# A nanobody against a bacterial nucleotidyl transferase domain protein

The starting design was a 125-residue nanobody (VHH) modelled against a bacterial polymerase nucleotidyl transferase domain-containing protein.

Target sequence: MKSDEALERLRIHKAILARRFGVTRLALFGSTARDGAASDSDMDILVAFDGPANSKRYFGLQFYLEDLFGCPVDLVTEKALRNELRPYVEREAIYVW

Starting design: QVQLVESGGGSVQAGGSLRLSCAASGRTSGIGMLAWFRQAPGKERENVAVIFWRSGSQYYAESVKGRFTISRDNAKNTVYLQMNSLKPEDTAVYYCAAYTRGFGDDGELVSEIYWGQGTQVTVSS

Predicted complex (target, then binder):
């Protein structure tokens, strides 16, 4: 899936993501953000929540996004992102909001 | 709960190649990312390459871009580091690390790191 298409779907679903899952920030990163997707490429998504990222919220969002895109999603939270990995993610992030 | 075993280290001359392997076992379903780190004598440990478990997205330190390639064999739960055009400054102990998704006592998502024991790479001039 191309980054433009992924970003558009995320923008359309913004209100749902905010209401159902408490998403306050969301960004696309990784291979979809850089070069577009290969046939078996997946989505890398960085997210922030308005509260704790418990298992219900985290996996609920992951399944919702996988259904939305029809492919596996690597869901990374800003709070759990390790400092040594942060430059790789933040350098490439394309924020939807 | 994740066990990592590195292999493939050794000695080569400058310009040579080596392929490192990192076999993951245990509770591998929670792995979000694997990374290679290295530590040369008297220096701080540094990240070399990262691969995201689900997407396969790859990231490299500037010092190794174009020379090293990280990859994953899904069937074997194994991550590789192909190291080409090796230089004496690549001499180090190379460590595999797995970053896992876990949930703490309060149910909040946490990230944990598991380390392998390391494999020595020596590049002679």
């Amino acid at each position: 899936m191309k980054s433009d298409e992924a970003l558009e779907r995320l923008r359309i679903h913004k209100a749902i993501l905010a209401r159902r899952f408490g998403v306050t920030r969301l960004a696309l990163f990784g291979s979809t953000a850089r070069d577009g997707a290969a046939s078996d490429s997946d989505m890398d998504i960085l997210v922030a929540f308005d509260g704790p990222a418990n298992s219900k919220r985290y996996f609920g969002l992951q399944f919702y996004l996988e259904d939305l895109f029809g492919c596996p999603v690597d869901l990374v939270t800003e709070k759990a992102l390790r400092n040594e990995l942060r430059p790789y993610v933040e350098r490439e992030a394309i924020y939807v909001w | 709960q994740v066990q990592l075993v590195e292999s493939g280290g050794g000695s080569v001359q400058a310009g040579g190649s080596l392929r490192l392997s990192c076999a993951a076992s245990g509770r591998t379903s929670g792995i979000g990312m694997l990374a290679w780190f290295r530590q040369a004598p008297g220096k701080e440990r540094e990240n070399v390459a990262v691969i995201f478990w689900r997407s396969g997205s790859q990231y490299y330190a500037e010092s190794v871009k174009g020379r090293f390639t990280i990859s994953r064999d899904n069937a074997k739960n194994t991550v590789y580091l192909q190291m080409n055009s090796l230089k004496p400054e690549d001499t180090a102990v190379y460590y595999c690390a797995a970053y896992t998704r876990g949930f703490g006592d309060d149910g909040e998502l946490v990230s944990e790191i598991y380390w392998g024991q390391g494999t020595q790479v020596t590049v002679s001039s």

Numbering is sequential along each chain. CDR2 lay against the target strands carrying D44 and D74, while CDR3 reached target P52–F59 and K79–L85. Nanobody framework residues F37 and N47 met target E84 and Y88. All structures and binding effects here were computed, and confirming them would take experiments. Each round was compared with the reference, the best design up to that point.

## CDR2 and the CDR3 rim

Round 1 tried S57→Y, replacing a serine hydrogen-bonded to target D44. The predicted effect was unfavorable for binding, and the starting design stayed. The variant could not be placed reliably, but a tyrosine ring may be too bulky here.

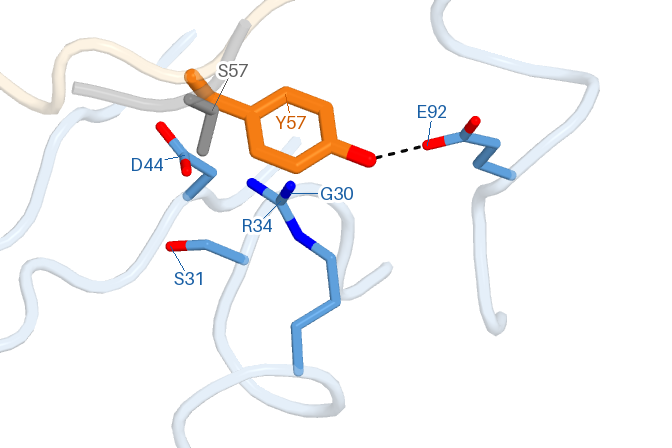
S57→Y near target G30, S31, R34 and D44, with the old side chain gray, the new one orange and target residues blue. Dashes in these pictures mark polar contacts in a single prediction; the text follows the consensus of the predictions, so the two can differ.

Round 2 made R54→I. The arginine had formed a salt bridge with target E66, hydrogen-bonded to the target V73 backbone and touched target P72 and D74. According to the prediction, the substitution made the binder better at holding the target, and it entered the reference. Isoleucine lay against target D42, P72, V73 and D74, keeping a backbone hydrogen bond to D74. Nonpolar contact along this strand apparently outweighed the salt bridge.

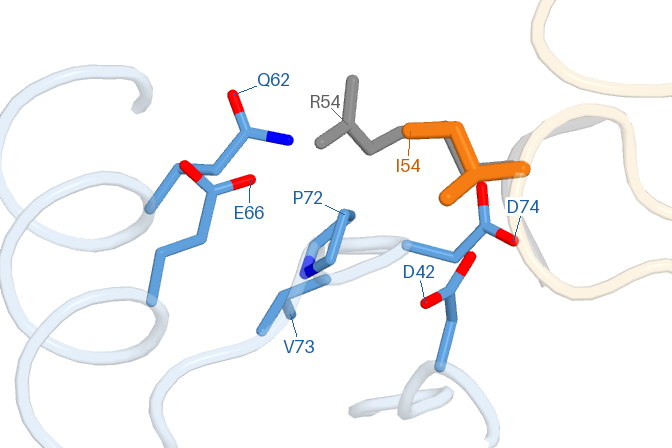
R54→I near target E66, P72, V73 and D74.

Round 3 combined S29→F/S57→T/G107→D/S111→N. Binder S29 had no steady contact, S57 bonded to target S31 and D44, G107 grazed target A53–S55, and S111 met target A80 and R82. Predicted affinity rose greatly, and all four were carried forward. D107 hydrogen-bonded to the backbone and side chain of target S55, plausibly because aspartate suits the start of a helix. T57 kept the bond to target D44, N111 kept a backbone bond to target R82, and binder F29 found no steady partner. No single substitution could be credited.

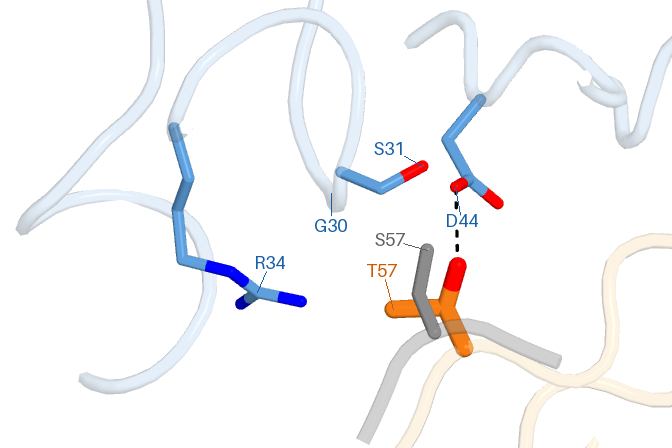
S57→T near target G30, S31, R34 and D44.

## CDR2 against the target strands

Round 4 tested F52→W/S55→F/Y99→M/I113→T. Binder F52 had rested on target F29 and V76, and binder S55 had bonded to target D44 and D74. Y99 had met target R82, E84 and L85, and I113 target R82. The computed outcome was strongly negative for binding, and the set was dropped. No dependable pose emerged, though losing the serine hydroxyl between two aspartates may have contributed.

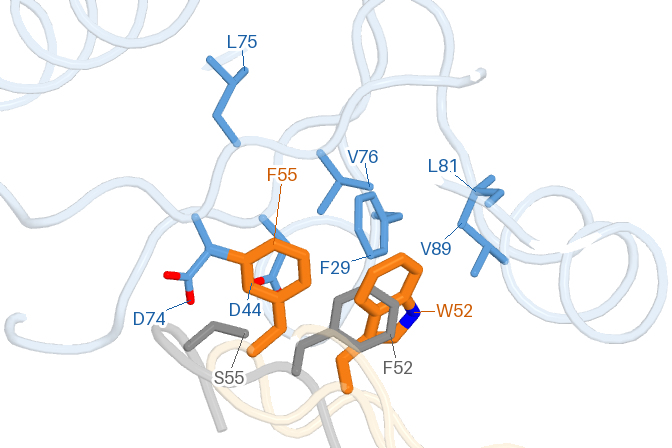
S55→F and F52→W near target F29, D44, D74 and V76.

Round 5 introduced T57→K/E108→K, where threonine had bonded to target D44 and glutamate had touched target P52. Carrying both, the nanobody was expected to bind far more weakly than the reference, which stood. K57 lost that bond and approached target R34, while K108 still touched target P52. Binder Y59 also lost its bond to the target G30 backbone. Repulsion between lysine and arginine was a plausible contributor.

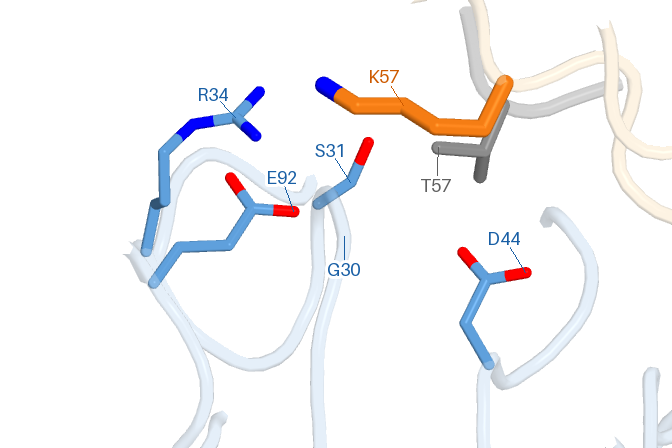
T57→K near target G30, R34 and D44.

Round 6 made F52→Y at the ring resting on target F29 and V76. The modelled effect was highly unfavorable for binding, so phenylalanine stayed. Tyrosine kept both contacts, although binder N111 lost its backbone bond to target R82. The local contacts did not explain so large a drop; burying a hydroxyl among nonpolar groups may be costly.

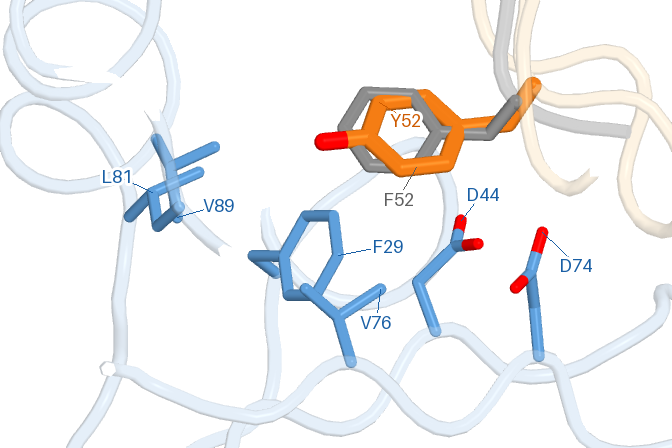
F52→Y near target F29, V76, L81 and V89.

Round 7 tried F52→H/S55→H, replacing that same ring and the serine bonded to target D44 and D74. The prediction had the binder much worse at holding the target, and neither was kept. The complex was too uncertain to read contacts from. Histidine may be too polar for the first site and too large for the second.

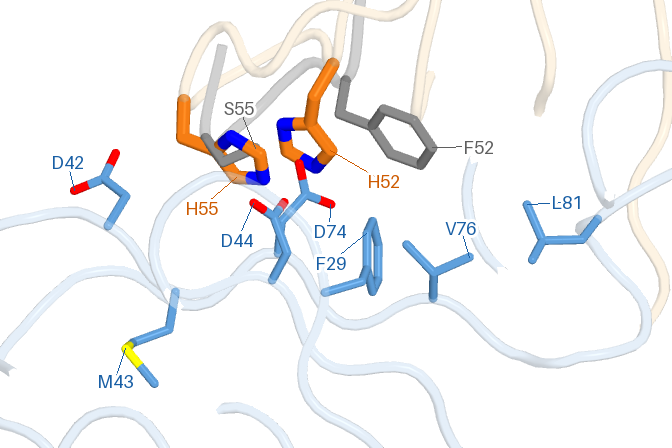
S55→H and F52→H, laid onto the earlier design's pose, near target F29, D44, D74 and V76.

## CDR1 and the target R82–Y88 stretch

Round 8 combined G32→L/T57→S/Y99→F/N111→Q. G32 had skimmed target D74, and the other three had hydrogen-bonded to target D44, E84 and R82, respectively. Computed affinity fell sharply, leaving the reference unchanged. L32 made only glancing contact and S57 still bonded to target D44, but the bonds to target E84 and R82 disappeared. Those losses may have mattered, though neither was isolated.

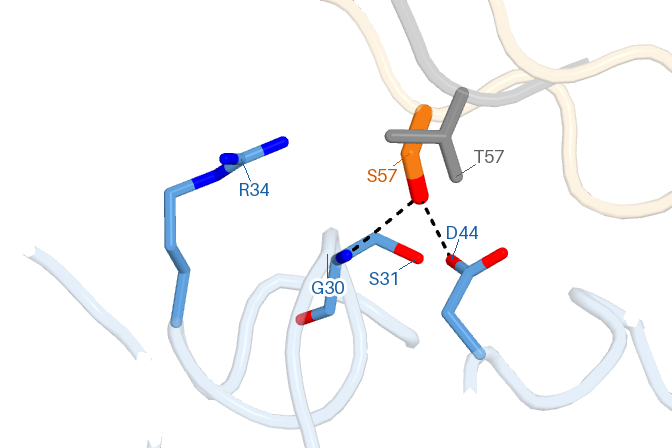
T57→S near target G30, S31, R34 and D44.

Round 9 tested G32→R alone, at the glycine skimming target D74. The computed outcome was roughly flat for binding, and glycine was retained. Arginine only brushed target Y58, D74 and L75, suggesting a peripheral position.

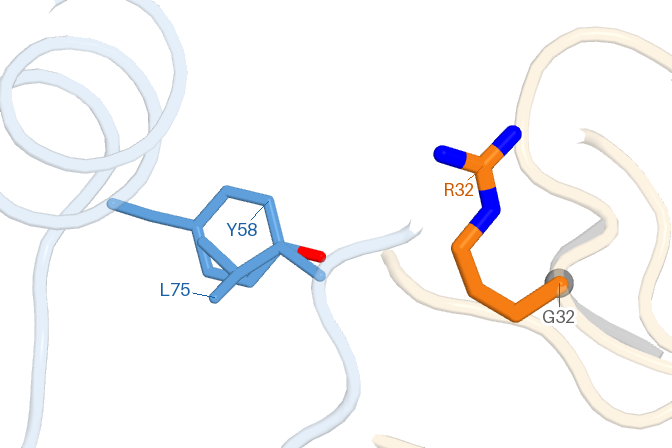
G32→R near target Y58 and L75.

Round 10 made V50→N, replacing a CDR2 valine nestled against target L85 and Y88. With asparagine, the nanobody was predicted to be a far weaker binder, and valine stayed. N50 gained a hydrogen bond to target R82 but left Y88, and binder F37 and N47 lost their contacts with target E84 and Y88. The new bond apparently could not repay the disruption of a nonpolar patch.

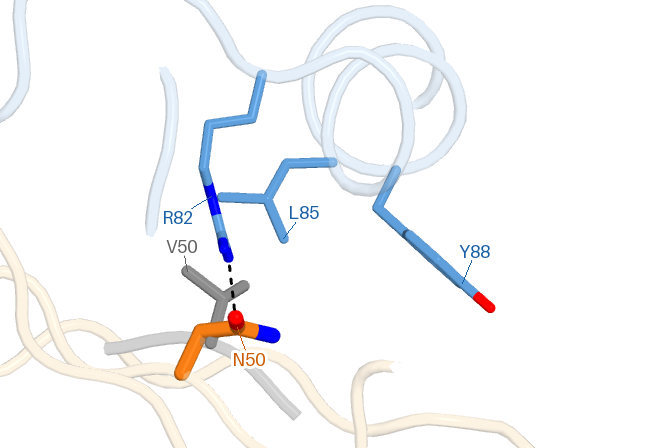
V50→N near target R82, L85 and Y88.

## Aromatic residues of CDR2 and CDR3

Round 11 paired W53→G/E108→D. Tryptophan had lightly touched target D74, and glutamate had leaned on target P52. The predicted effect was very unfavorable for binding, and the pair was discarded. With no reliable pose, the cause remained open; glycine may have loosened CDR2, or the shorter aspartate may have fitted poorly.

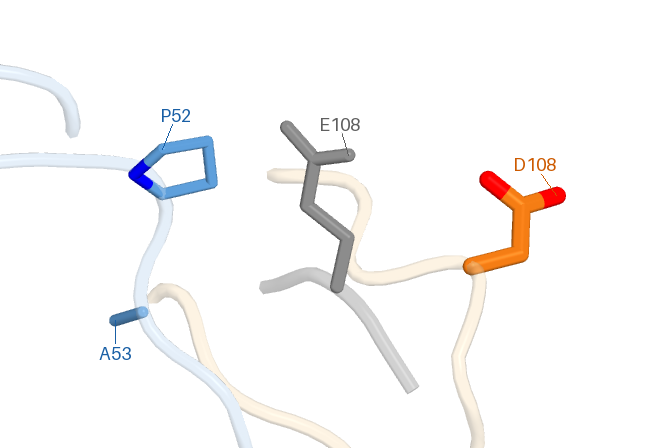
E108→D, laid onto the earlier design's pose, near target P52 and A53.

Round 12 tried F103→Y/E112→Q. F103 had covered target N54, S55, Y58 and F59, while E112 grazed target R82. According to the prediction, the pair left the binder much worse at holding the target, and it was not adopted. Y103 kept only target S55 and F59, and binder D107 lost its bond to the target S55 backbone. The added hydroxyl may have shifted the loop on this helix.

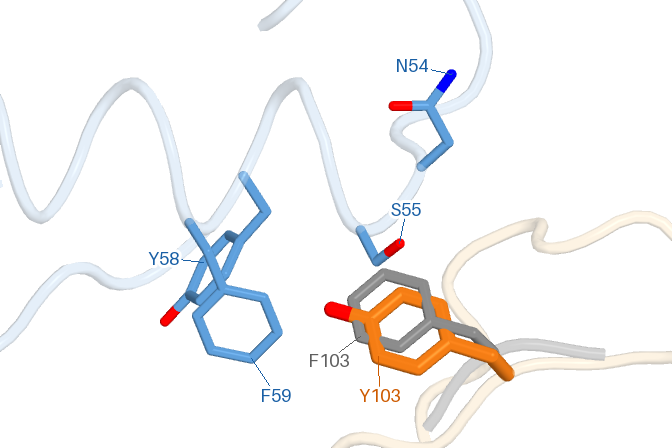
F103→Y near target N54, S55, Y58 and F59.

Round 13 made W53→Y at the tryptophan brushing target D74. Modelled affinity about matched that of the reference, which was retained. Tyrosine made the same faint contact, so either aromatic ring seemed acceptable.

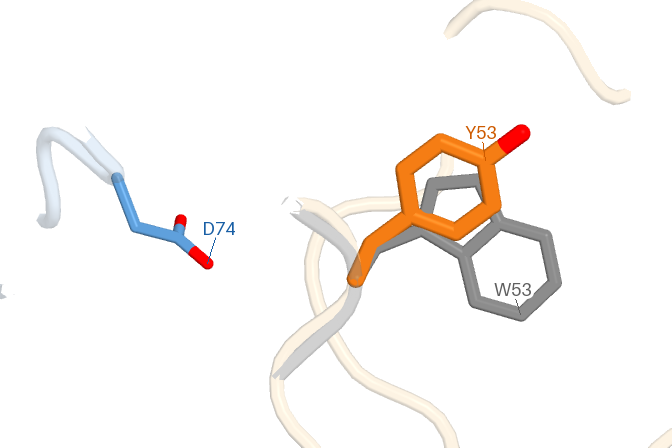
W53→Y near target D74.

Round 14 tested Y99→P, removing a ring that lay on target R82 and L85 and hydrogen-bonded to target E84. Against the reference, the computed outcome was strongly negative for binding, so tyrosine stayed. No trustworthy placement was found. Proline lacks both the aromatic ring and the hydroxyl, and may also have distorted the base of CDR3.

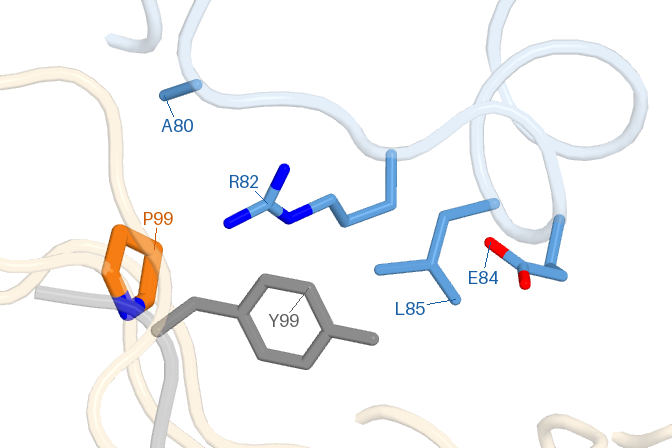
Y99→P near target R82, E84 and L85.

## Binder position 54 and CDR3

Round 15 paired I54→L/L109→F, at residues whose backbones bonded to target D74 and A53, respectively. Carrying these, the nanobody was expected to be a much weaker binder, and both were dropped. The bonds survived, and F109 added contact with target Y58 and T77, so the contacts did not explain the loss.

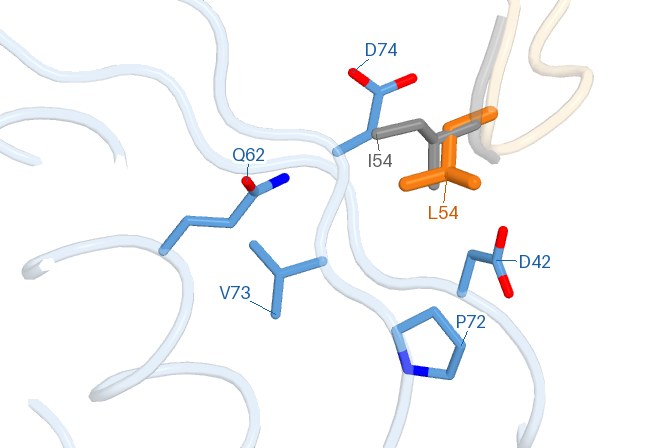
I54→L near target P72, V73 and D74.

Round 16 paired I54→M/G102→E. Isoleucine had sat against target D74, while glycine had no steady partner. The predicted effect was favorable for binding, and this variant became the reference. M54 made the same contacts as isoleucine and E102 made no lasting ones, leaving the gain unexplained and attributable only to the pair.

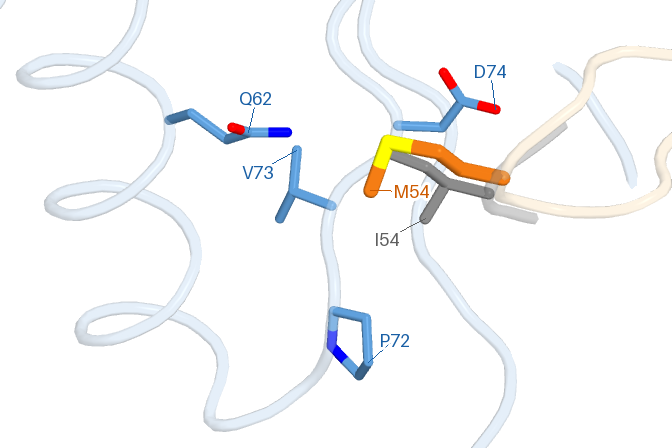
I54→M near target Q62, P72, V73 and D74.

Round 17 tried M54→I/V110→T. Methionine had sat against target D74, while valine had no steady contact. The prediction had the binder worse at holding the target, so the reference stood. I54 touched target V73 and D74, and T110 found no steady partner. The result was consistent with a preference for methionine, although the threonine could also have been responsible.

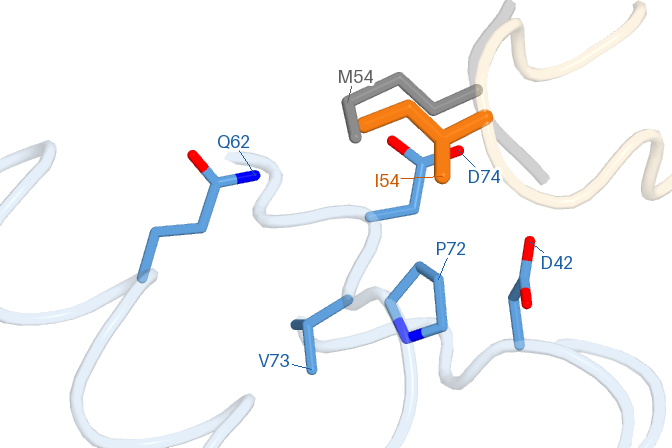
M54→I near target P72, V73 and D74.

## The whole interface

The best design came from round 16 and was predicted to bind far better than the start. It carried S29→F/R54→M/S57→T/G102→E/G107→D/S111→N, and its interface was modelled with confidence.

Final design: QVQLVESGGGSVQAGGSLRLSCAASGRTFGIGMLAWFRQAPGKERENVAVIFWMSGTQYYAESVKGRFTISRDNAKNTVYLQMNSLKPEDTAVYYCAAYTREFGDDDELVNEIYWGQGTQVTVSS

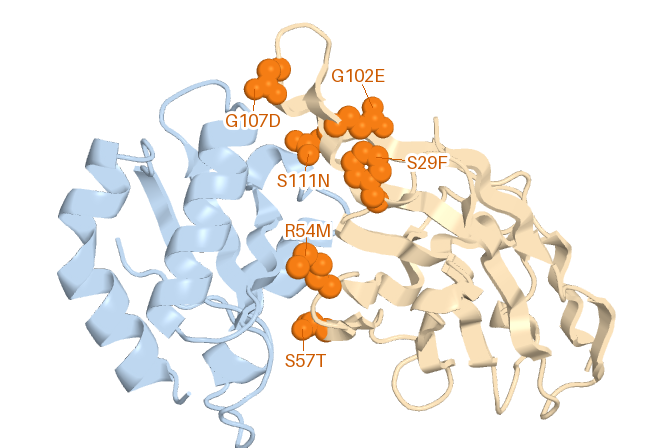
The final complex, with the target pale blue, the binder pale orange and side chains that differ from the start as orange spheres.

In CDR2, the predictions favored small hydroxyl side chains at binder positions 55 and 57, facing the target's D44/D74 pair. They favored nonpolar V50 against target L85 and Y88, and F52 against target F29 and V76. At binder position 54, isoleucine outperformed arginine, and methionine was possibly better still.

In CDR3, the favored design placed Y99 on target R82, E84 and L85, with F103 and D107 at the helix beginning at target S55. Backbone bonds linked binder L109 and N111 to target A53 and R82.

The predictions argued against added polarity at binder positions 50 and 52, a bulky ring at 57 and proline at 99. Lysine at 57, large residues at 55, glycine at 53 and tyrosine at 103 also looked risky, although each was tested only alongside other substitutions.